# Minibinder variants against a Rathayibacter regulator of ribonuclease activity B domain-containing protein

Target sequence: MSEQSTAPDTSAVGTPAPGTPVSSAPVSSTPASSRPSALEAQRERAAQQLEVRLRYGDQVCELREVDHFAVFSSRSRARRAGRALVASGFEIAISRLRLRLVLVASHHAAVDEEATTAFLRQVIDAVEREGGRYDGWRAEIVPAH

Starting binder: EEEEAALLFAYLRPLREFRRRRRFRFRIIRFRRRFRGGRFVLILLLEEEDENGNRRNFLMISS

A model of the two together, with the target as the first chain:
Amino acid sequence: MSEQSTAPDTSAVGTPAPGTPVSSAPVSSTPASSRPSALEAQRERAAQQLEVRLRYGDQVCELREVDHFAVFSSRSRARRAGRALVASGFEIAISRLRLRLVLVASHHAAVDEEATTAFLRQVIDAVEREGGRYDGWRAEIVPAH
Amino acid sequence: EEEEAALLFAYLRPLREFRRRRRFRFRIIRFRRRFRGGRFVLILLLEEEDENGNRRNFLMISS
Repeated sequence: MSEQSTAPDTSAVGTPAPGTPVSSAPVSSTPASSRPSALEAQRERAAQQLEVRLRYGDQVCELREVDHFAVFSSRSRARRAGRALVASGFEIAISRLRLRLVLVASHHAAVDEEATTAFLRQVIDAVEREGGRYDGWRAEIVPAH
Repeated sequence: EEEEAALLFAYLRPLREFRRRRRFRFRIIRFRRRFRGGRFVLILLLEEEDENGNRRNFLMISS
């Protein structure tokens, strides 16, 4: 039965504010890509993670351990990305998981919106420059005192 | 639940090799699914114990 008396805690099907100009076909509708870039996708995920961190009382501007995950089709590509990241202060490890090479890159950083955007750009660029795929990241929770 | 375990395993094994002196105790304490344009997001809470016995908690988002 696909009944879902979905509780409508969403009585906020709000009326849009009248200040929203819909006056025109705005931006050039070059859907040059309907798929988001890796950075764009990861920023969206980071925003969702930030929401959870704030609920847990995470002190998001404090430095904490952050680990990044990427996969590569060859060890030489993973090594080149790893060397670039080591030069930027990351600690890295490469291991084999089935048919893929997994790179883990670790550093310390804050996880507010600005800091997260910065390290996502940095790591994704290094990974994609060598043809890898950025898979995601994790970071410690830093509770209030 | 099995999908959650597979996602954890995909990331946790390289982490265990990377951080061999840590003990990993992970829980799916928070599981979140969000439809925004049809996308699903899982948010996982992972607990680790370092070599000194200190507990450390991590959040991870996996697709």

All structures here are predicted, and every effect on binding is a computational judgment of the modelled interface, not a measurement.

## Leucine 46 to isoleucine

This mutation in the binder's second strand is predicted to boost binding, and the variant becomes the template. Leu46 has no lasting target contact, while Ile46 grazes target Arg138. Binder Ala10 also gains packing against target Leu97, and binder Tyr11 against target Val71, though a few other contacts lapse. Isoleucine's branched side chain suits strands, so the benefit may be indirect.

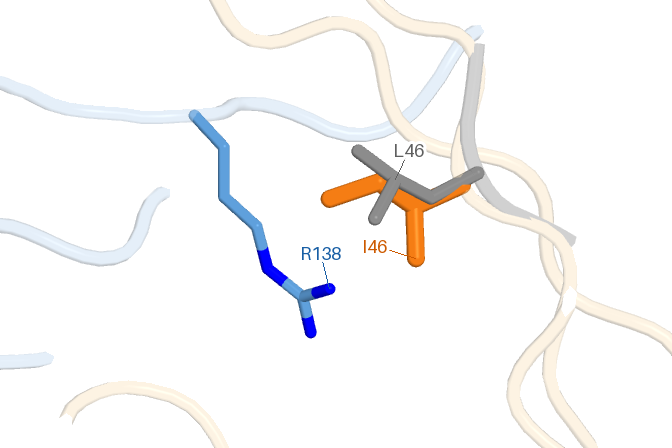
Leucine 46 to isoleucine beside target Arg138, with the old side chain gray, the new one orange and target residues blue. Each close-up shows one of several predicted models, with close polar atoms joined by dashes; some don't hold up in repeat predictions, and the text doesn't count them.

## Tyrosine 11 to tryptophan

With tryptophan at this helix position, the variant is expected to be a weaker binder. Tyr11 lies against target Phe69, Val71, Val102 and Asp135 and hydrogen-bonds to the aspartate. Trp11 keeps the Phe69 and Asp135 contacts but loses both valines, suggesting that the larger ring fits this hydrophobic patch less well.

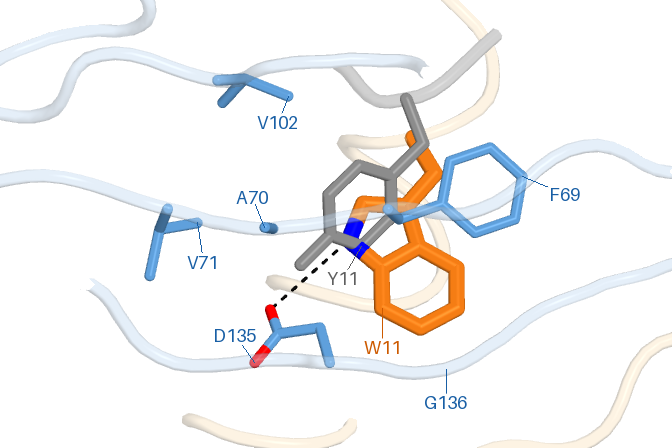
Tyrosine 11 to tryptophan among target Phe69, Val71, Val102 and Asp135.

## Glutamate 3 to arginine

Reversing this charge near the start of the helix leaves predicted binding essentially unchanged, and the template stays. Glu3 only brushes target Arg100, and Arg3 finds no regular partner, as might be expected at the interface's margin.

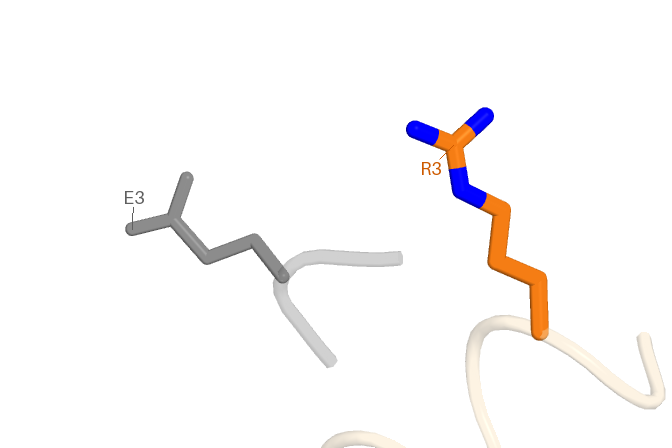
Glutamate 3 to arginine, with the old binder overlaid on the new pose and no target residue near enough to draw.

## Leucine 12 to valine and phenylalanine 18 to glycine

The calculation strongly disfavors these two helix mutations together. Val12 packs against target Phe69 and Arg138, where Leu12 only skims the arginine. Gly18, however, gives up the phenylalanine's contact with target Ala93, and the binder shifts. Replacing an aromatic ring with flexible glycine is a plausible cause, though neither mutation is tested alone.

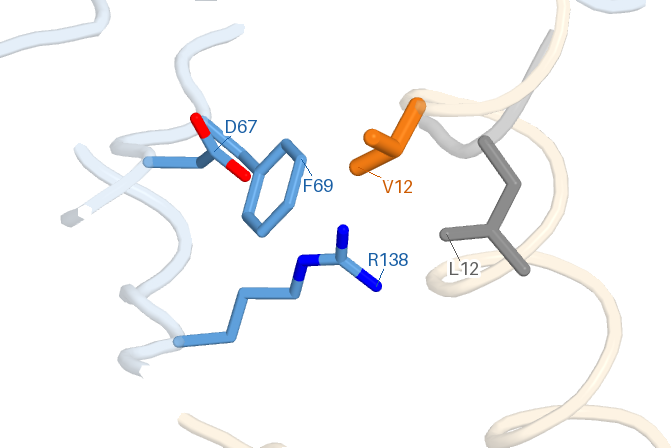
Leucine 12 to valine near target Asp67, Phe69 and Arg138.

## Alanine 10 to glycine and glutamate 48 to aspartate

This variant is expected to be a much weaker binder, and it cannot be placed reliably on the target. In the template, helix residue Ala10 touches target Leu97, and Glu48 in the second strand forms a salt bridge with target Arg138. Glycine may loosen the helix, or the shorter acid may fall short of its partner.

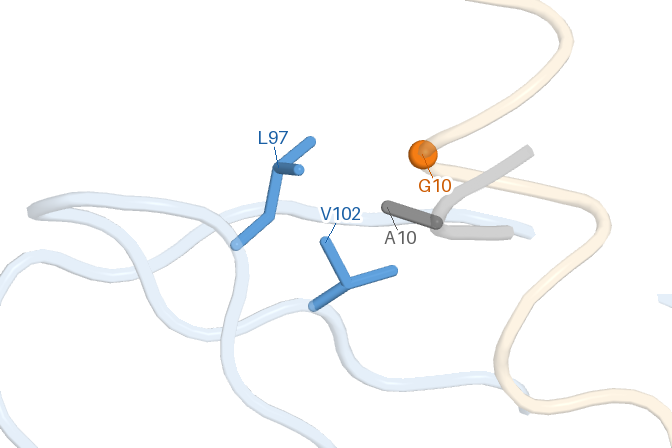
Alanine 10 to glycine near target Leu97 and Val102.

## Alanine 10 to histidine and leucine 15 to aspartate

Together, these helix mutations are predicted to diminish binding sharply. His10 retains the contact with target Leu97, adds target Val102 and hydrogen-bonds to target Ser95. Asp15 loses the leucine's packing against target Asp67. Placing one acid near another could outweigh the histidine's gains, but the two effects cannot be separated.

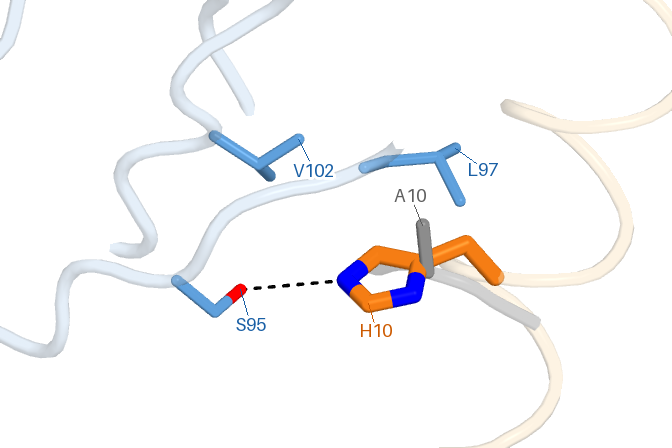
Alanine 10 to histidine with target Ser95, Leu97 and Val102.

## Tyrosine 11 to glutamate and methionine 60 to proline

The pair is heavily disfavored by the calculation, which finds no dependable binding pose. Both original residues cover target Phe69, Tyr11 from the helix and Met60 from the third strand. Glutamate brings charge to a hydrophobic patch, and proline tends to disrupt strands, so either could be responsible.

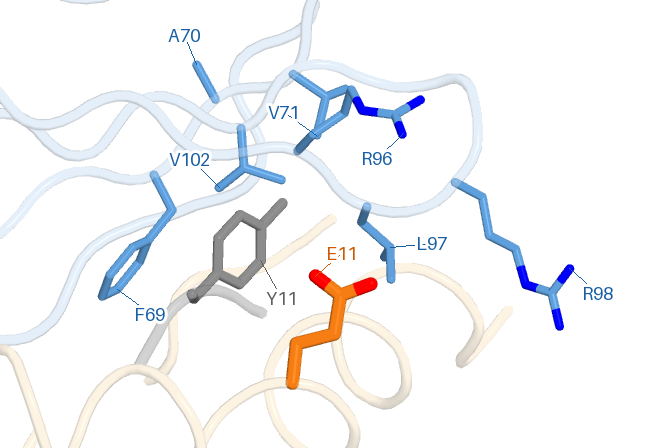
Tyrosine 11 to glutamate, overlaid on the earlier pose near target Phe69, Val71 and Val102.

## Asparagine 57 to serine

Serine at this third-strand position is predicted to diminish binding greatly. It keeps the asparagine's backbone hydrogen bond to target Ile141 and adds packing there. Farther away, binder Arg19 loses its salt bridge to target Glu91, but the local contacts do not explain so large a drop.

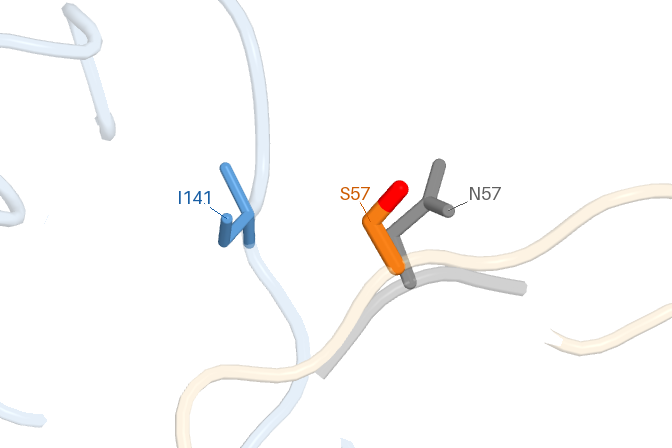
Asparagine 57 to serine beside target Ile141.

## Asparagine 57 to aspartate and leucine 59 to alanine

A weaker binder is expected from these two third-strand mutations. The backbone hydrogen bonds to target Ile141 and Ala139 survive. Ala59 gains a backbone hydrogen bond with target Arg53, but loses the leucine's packing against Gln49, Val52 and Arg53 on the target helix. That lost packing may matter, although Asp57 could also contribute.

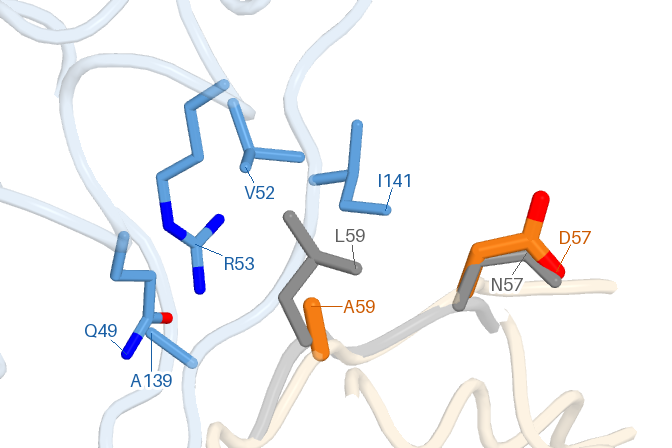
Asparagine 57 to aspartate and leucine 59 to alanine near target Gln49, Val52, Arg53, Ala139 and Ile141.

## Arginine 19 to proline

The calculation strongly disfavors proline at the end of the helix. Arg19 forms a salt bridge with target Glu91, whereas Pro19 makes no persistent contact. Losing the positive charge probably costs binding, and proline may also distort the helix.

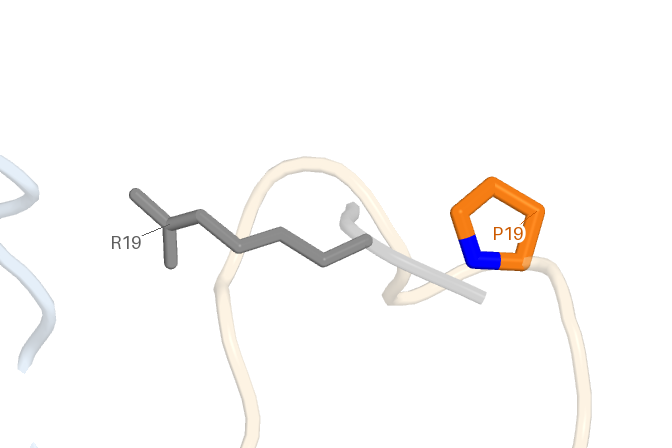
Arginine 19 to proline, with the old binder overlaid on the new pose and no target residue within drawing range.

## Methionine 60 to aspartate

This third-strand mutation is expected to give a far weaker binder. Met60 rests on target Phe69 and Arg138, while Asp60 touches only the arginine and forms no salt bridge. The site appears to need a long nonpolar side chain, consistent with the earlier proline variant.

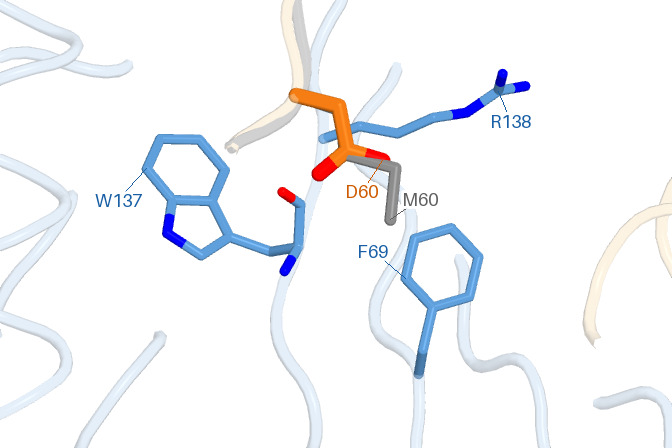
Methionine 60 to aspartate near target Phe69, Trp137 and Arg138.

## Isoleucine 29 to arginine

Arginine in this first-strand position is predicted to diminish binding. Ile29 lightly touches target Val52 and Tyr56, and Arg29 holds neither. Binder Arg19 and Arg21 also lose their salt bridges, so this small hydrophobic contact may help position the binder.

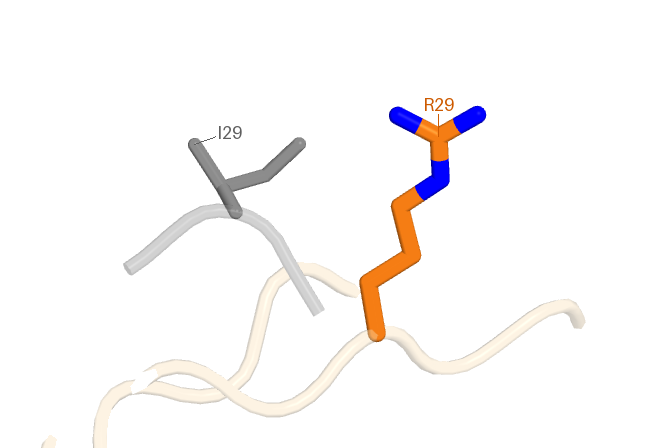
Isoleucine 29 to arginine, with the old binder overlaid on the new pose and no target residue close enough to show.

## Arginine 21 to histidine and glutamate 48 to asparagine

This combination is strongly disfavored by the calculation and yields no trustworthy pose. In the template, Arg21 in the loop after the helix pairs with target Glu65, and binder Glu48 with target Arg138. Two largely neutral replacements would remove both salt bridges, which may account for the result.

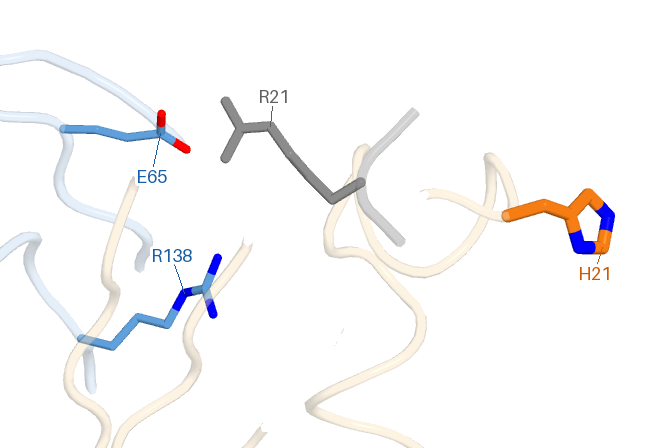
Arginine 21 to histidine, overlaid on the earlier pose near target Glu65 and Arg138.

## Proline 14 to alanine and leucine 15 to aspartate

These neighboring helix mutations are predicted to diminish binding severely. Pro14 sits against target Val104, whereas Ala14 makes only glancing contacts. Asp15 gains a salt bridge with target Arg138 but trades the leucine's packing on target Asp67 for a like-charge approach. Both Asp15 variants fare poorly, although each carries a second mutation.

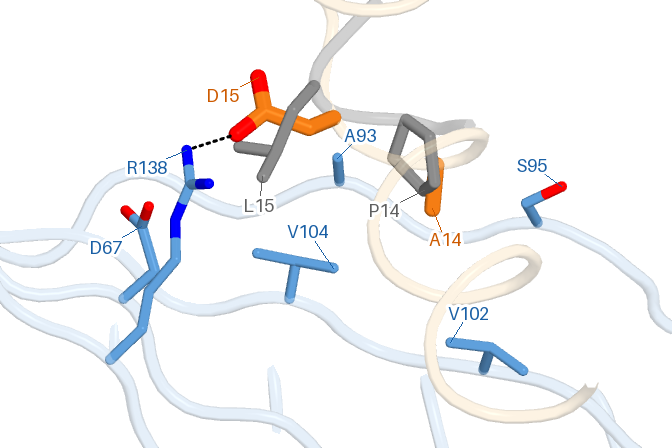
Proline 14 to alanine and leucine 15 to aspartate near target Asp67, Val104 and Arg138.

## Arginine 21 to phenylalanine

With this loop mutation, the variant is expected to be a weaker binder. Phe21 makes no lasting contact, so the salt bridge to target Glu65 disappears along with the like-charge approach to target Arg138. The attraction seems to be worth more than the repulsion costs.

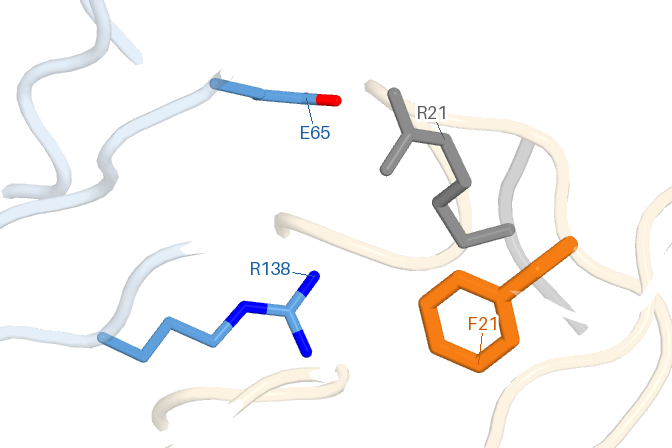
Arginine 21 to phenylalanine near target Glu65 and Arg138.

## Arginine 34 to tyrosine

The calculation heavily disfavors tyrosine in the loop after the first strand. Arg34 has no regular target partner, and Tyr34 adds a hydrogen bond to target Gln48, which does not explain the drop. The cost may lie elsewhere: binder Tyr11 loses target Val71, and binder Arg21 loses target Glu65.

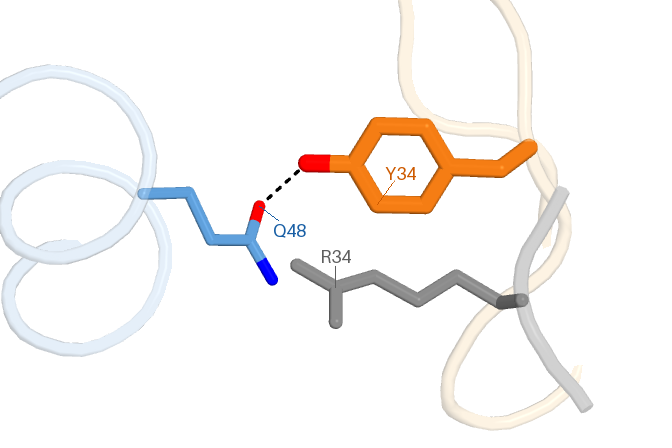
Arginine 34 to tyrosine near target Gln48, with the old binder overlaid on the new pose.

## Leucine 12 to aspartate

This helix mutation is predicted to diminish binding. Leu12 just reaches target Arg138, and Asp12 fails to pair with it despite the opposite charge. Neighboring Tyr11 also loses packing against target Val71 and Asp135, suggesting that aspartate unsettles this part of the helix.

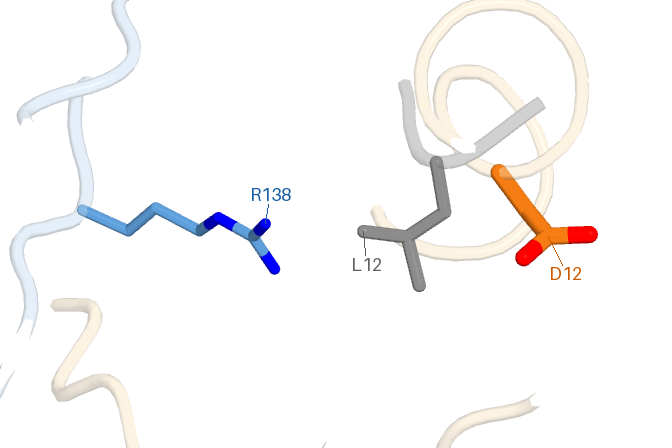
Leucine 12 to aspartate near target Arg138.

## Leucine 7 to arginine and phenylalanine 31 to arginine

The double mutation is expected to give a stronger binder, and this variant becomes the template. In the helix, Leu7 only grazes target Leu97 and Asp135, while Arg7 forms a salt bridge with Asp135. Position 31, in the first strand, has no steady contact before or after. Binder Phe18 also gains packing on target Ile92 and Val104. The salt bridge is an appealing explanation, but neither mutation is tested alone.

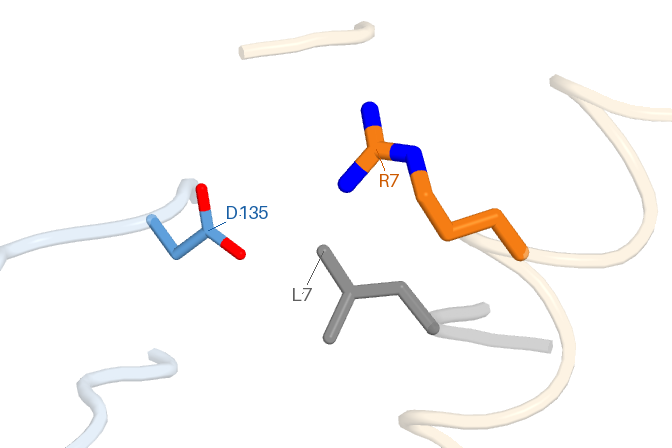
Leucine 7 to arginine beside target Asp135, with the old binder overlaid on the new pose.

## Arginine 19 to tyrosine and isoleucine 46 to asparagine

Against the new template, this pair is strongly disfavored by the calculation. Helix residue Arg19 here forms salt bridges with target Glu65, Asp67 and Glu91 and hydrogen-bonds to target Ser106. Tyr19 manages only a hydrogen bond to Glu91. In the second strand, Asn46 replaces a faint contact with target Arg138 by a hydrogen bond. The lost charge fits the Pro19 result, though Asn46 may share the cost.

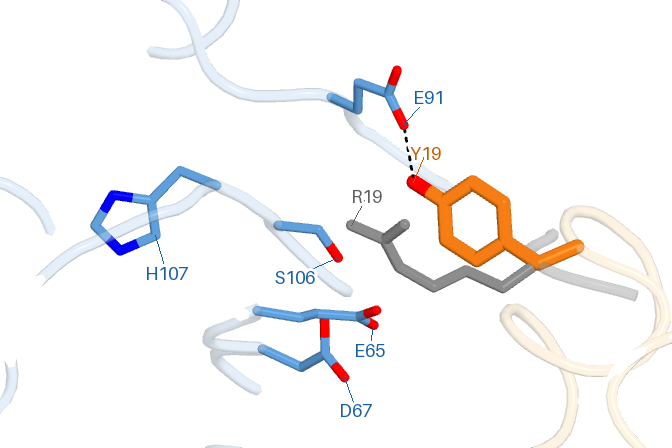
Arginine 19 to tyrosine among target Glu65, Asp67, Glu91, Ser106 and His107.

## What the target asks of a binder

The best design carries leucine 46 to isoleucine, leucine 7 to arginine and phenylalanine 31 to arginine. It has a confidently modelled interface and is expected to be a much stronger binder than the starting design.

Final binder: EEEEAARLFAYLRPLREFRRRRRFRFRIIRRRRRFRGGRFVLILLIEEEDENGNRRNFLMISS

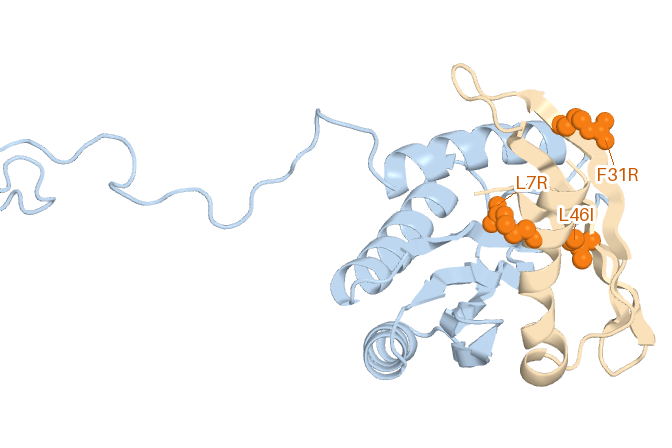
The final complex, with the target pale blue, the binder pale orange and side chains changed from the start as orange spheres.

The predictions favor nonpolar coverage of the target's sheet. Binder Tyr11 spans target Phe69, Val71 and Val102, with binder Leu15 and Met60 also on Phe69, while binder Pro14 and Phe18 cover target Val104. The binder's third strand pairs through its backbone with target Ala139 and Ile141, and its Leu59 and the nearby Ile29 reach the target helix.

Around this core, the predictions favor long, complementary charges: binder Arg19 and Arg21 at the target's acidic Glu65, Asp67 and Glu91 cluster, binder Glu48 at target Arg138, and probably binder Arg7 at target Asp135.

They disfavor a larger ring at binder position 11, aspartate at 12 or 60 and probably 15, and removing the arginine at 19 or 21. Every variant that introduces glycine or proline fares poorly. Binder Arg34 and Asn57 are also best retained, even though their contacts do not reveal why.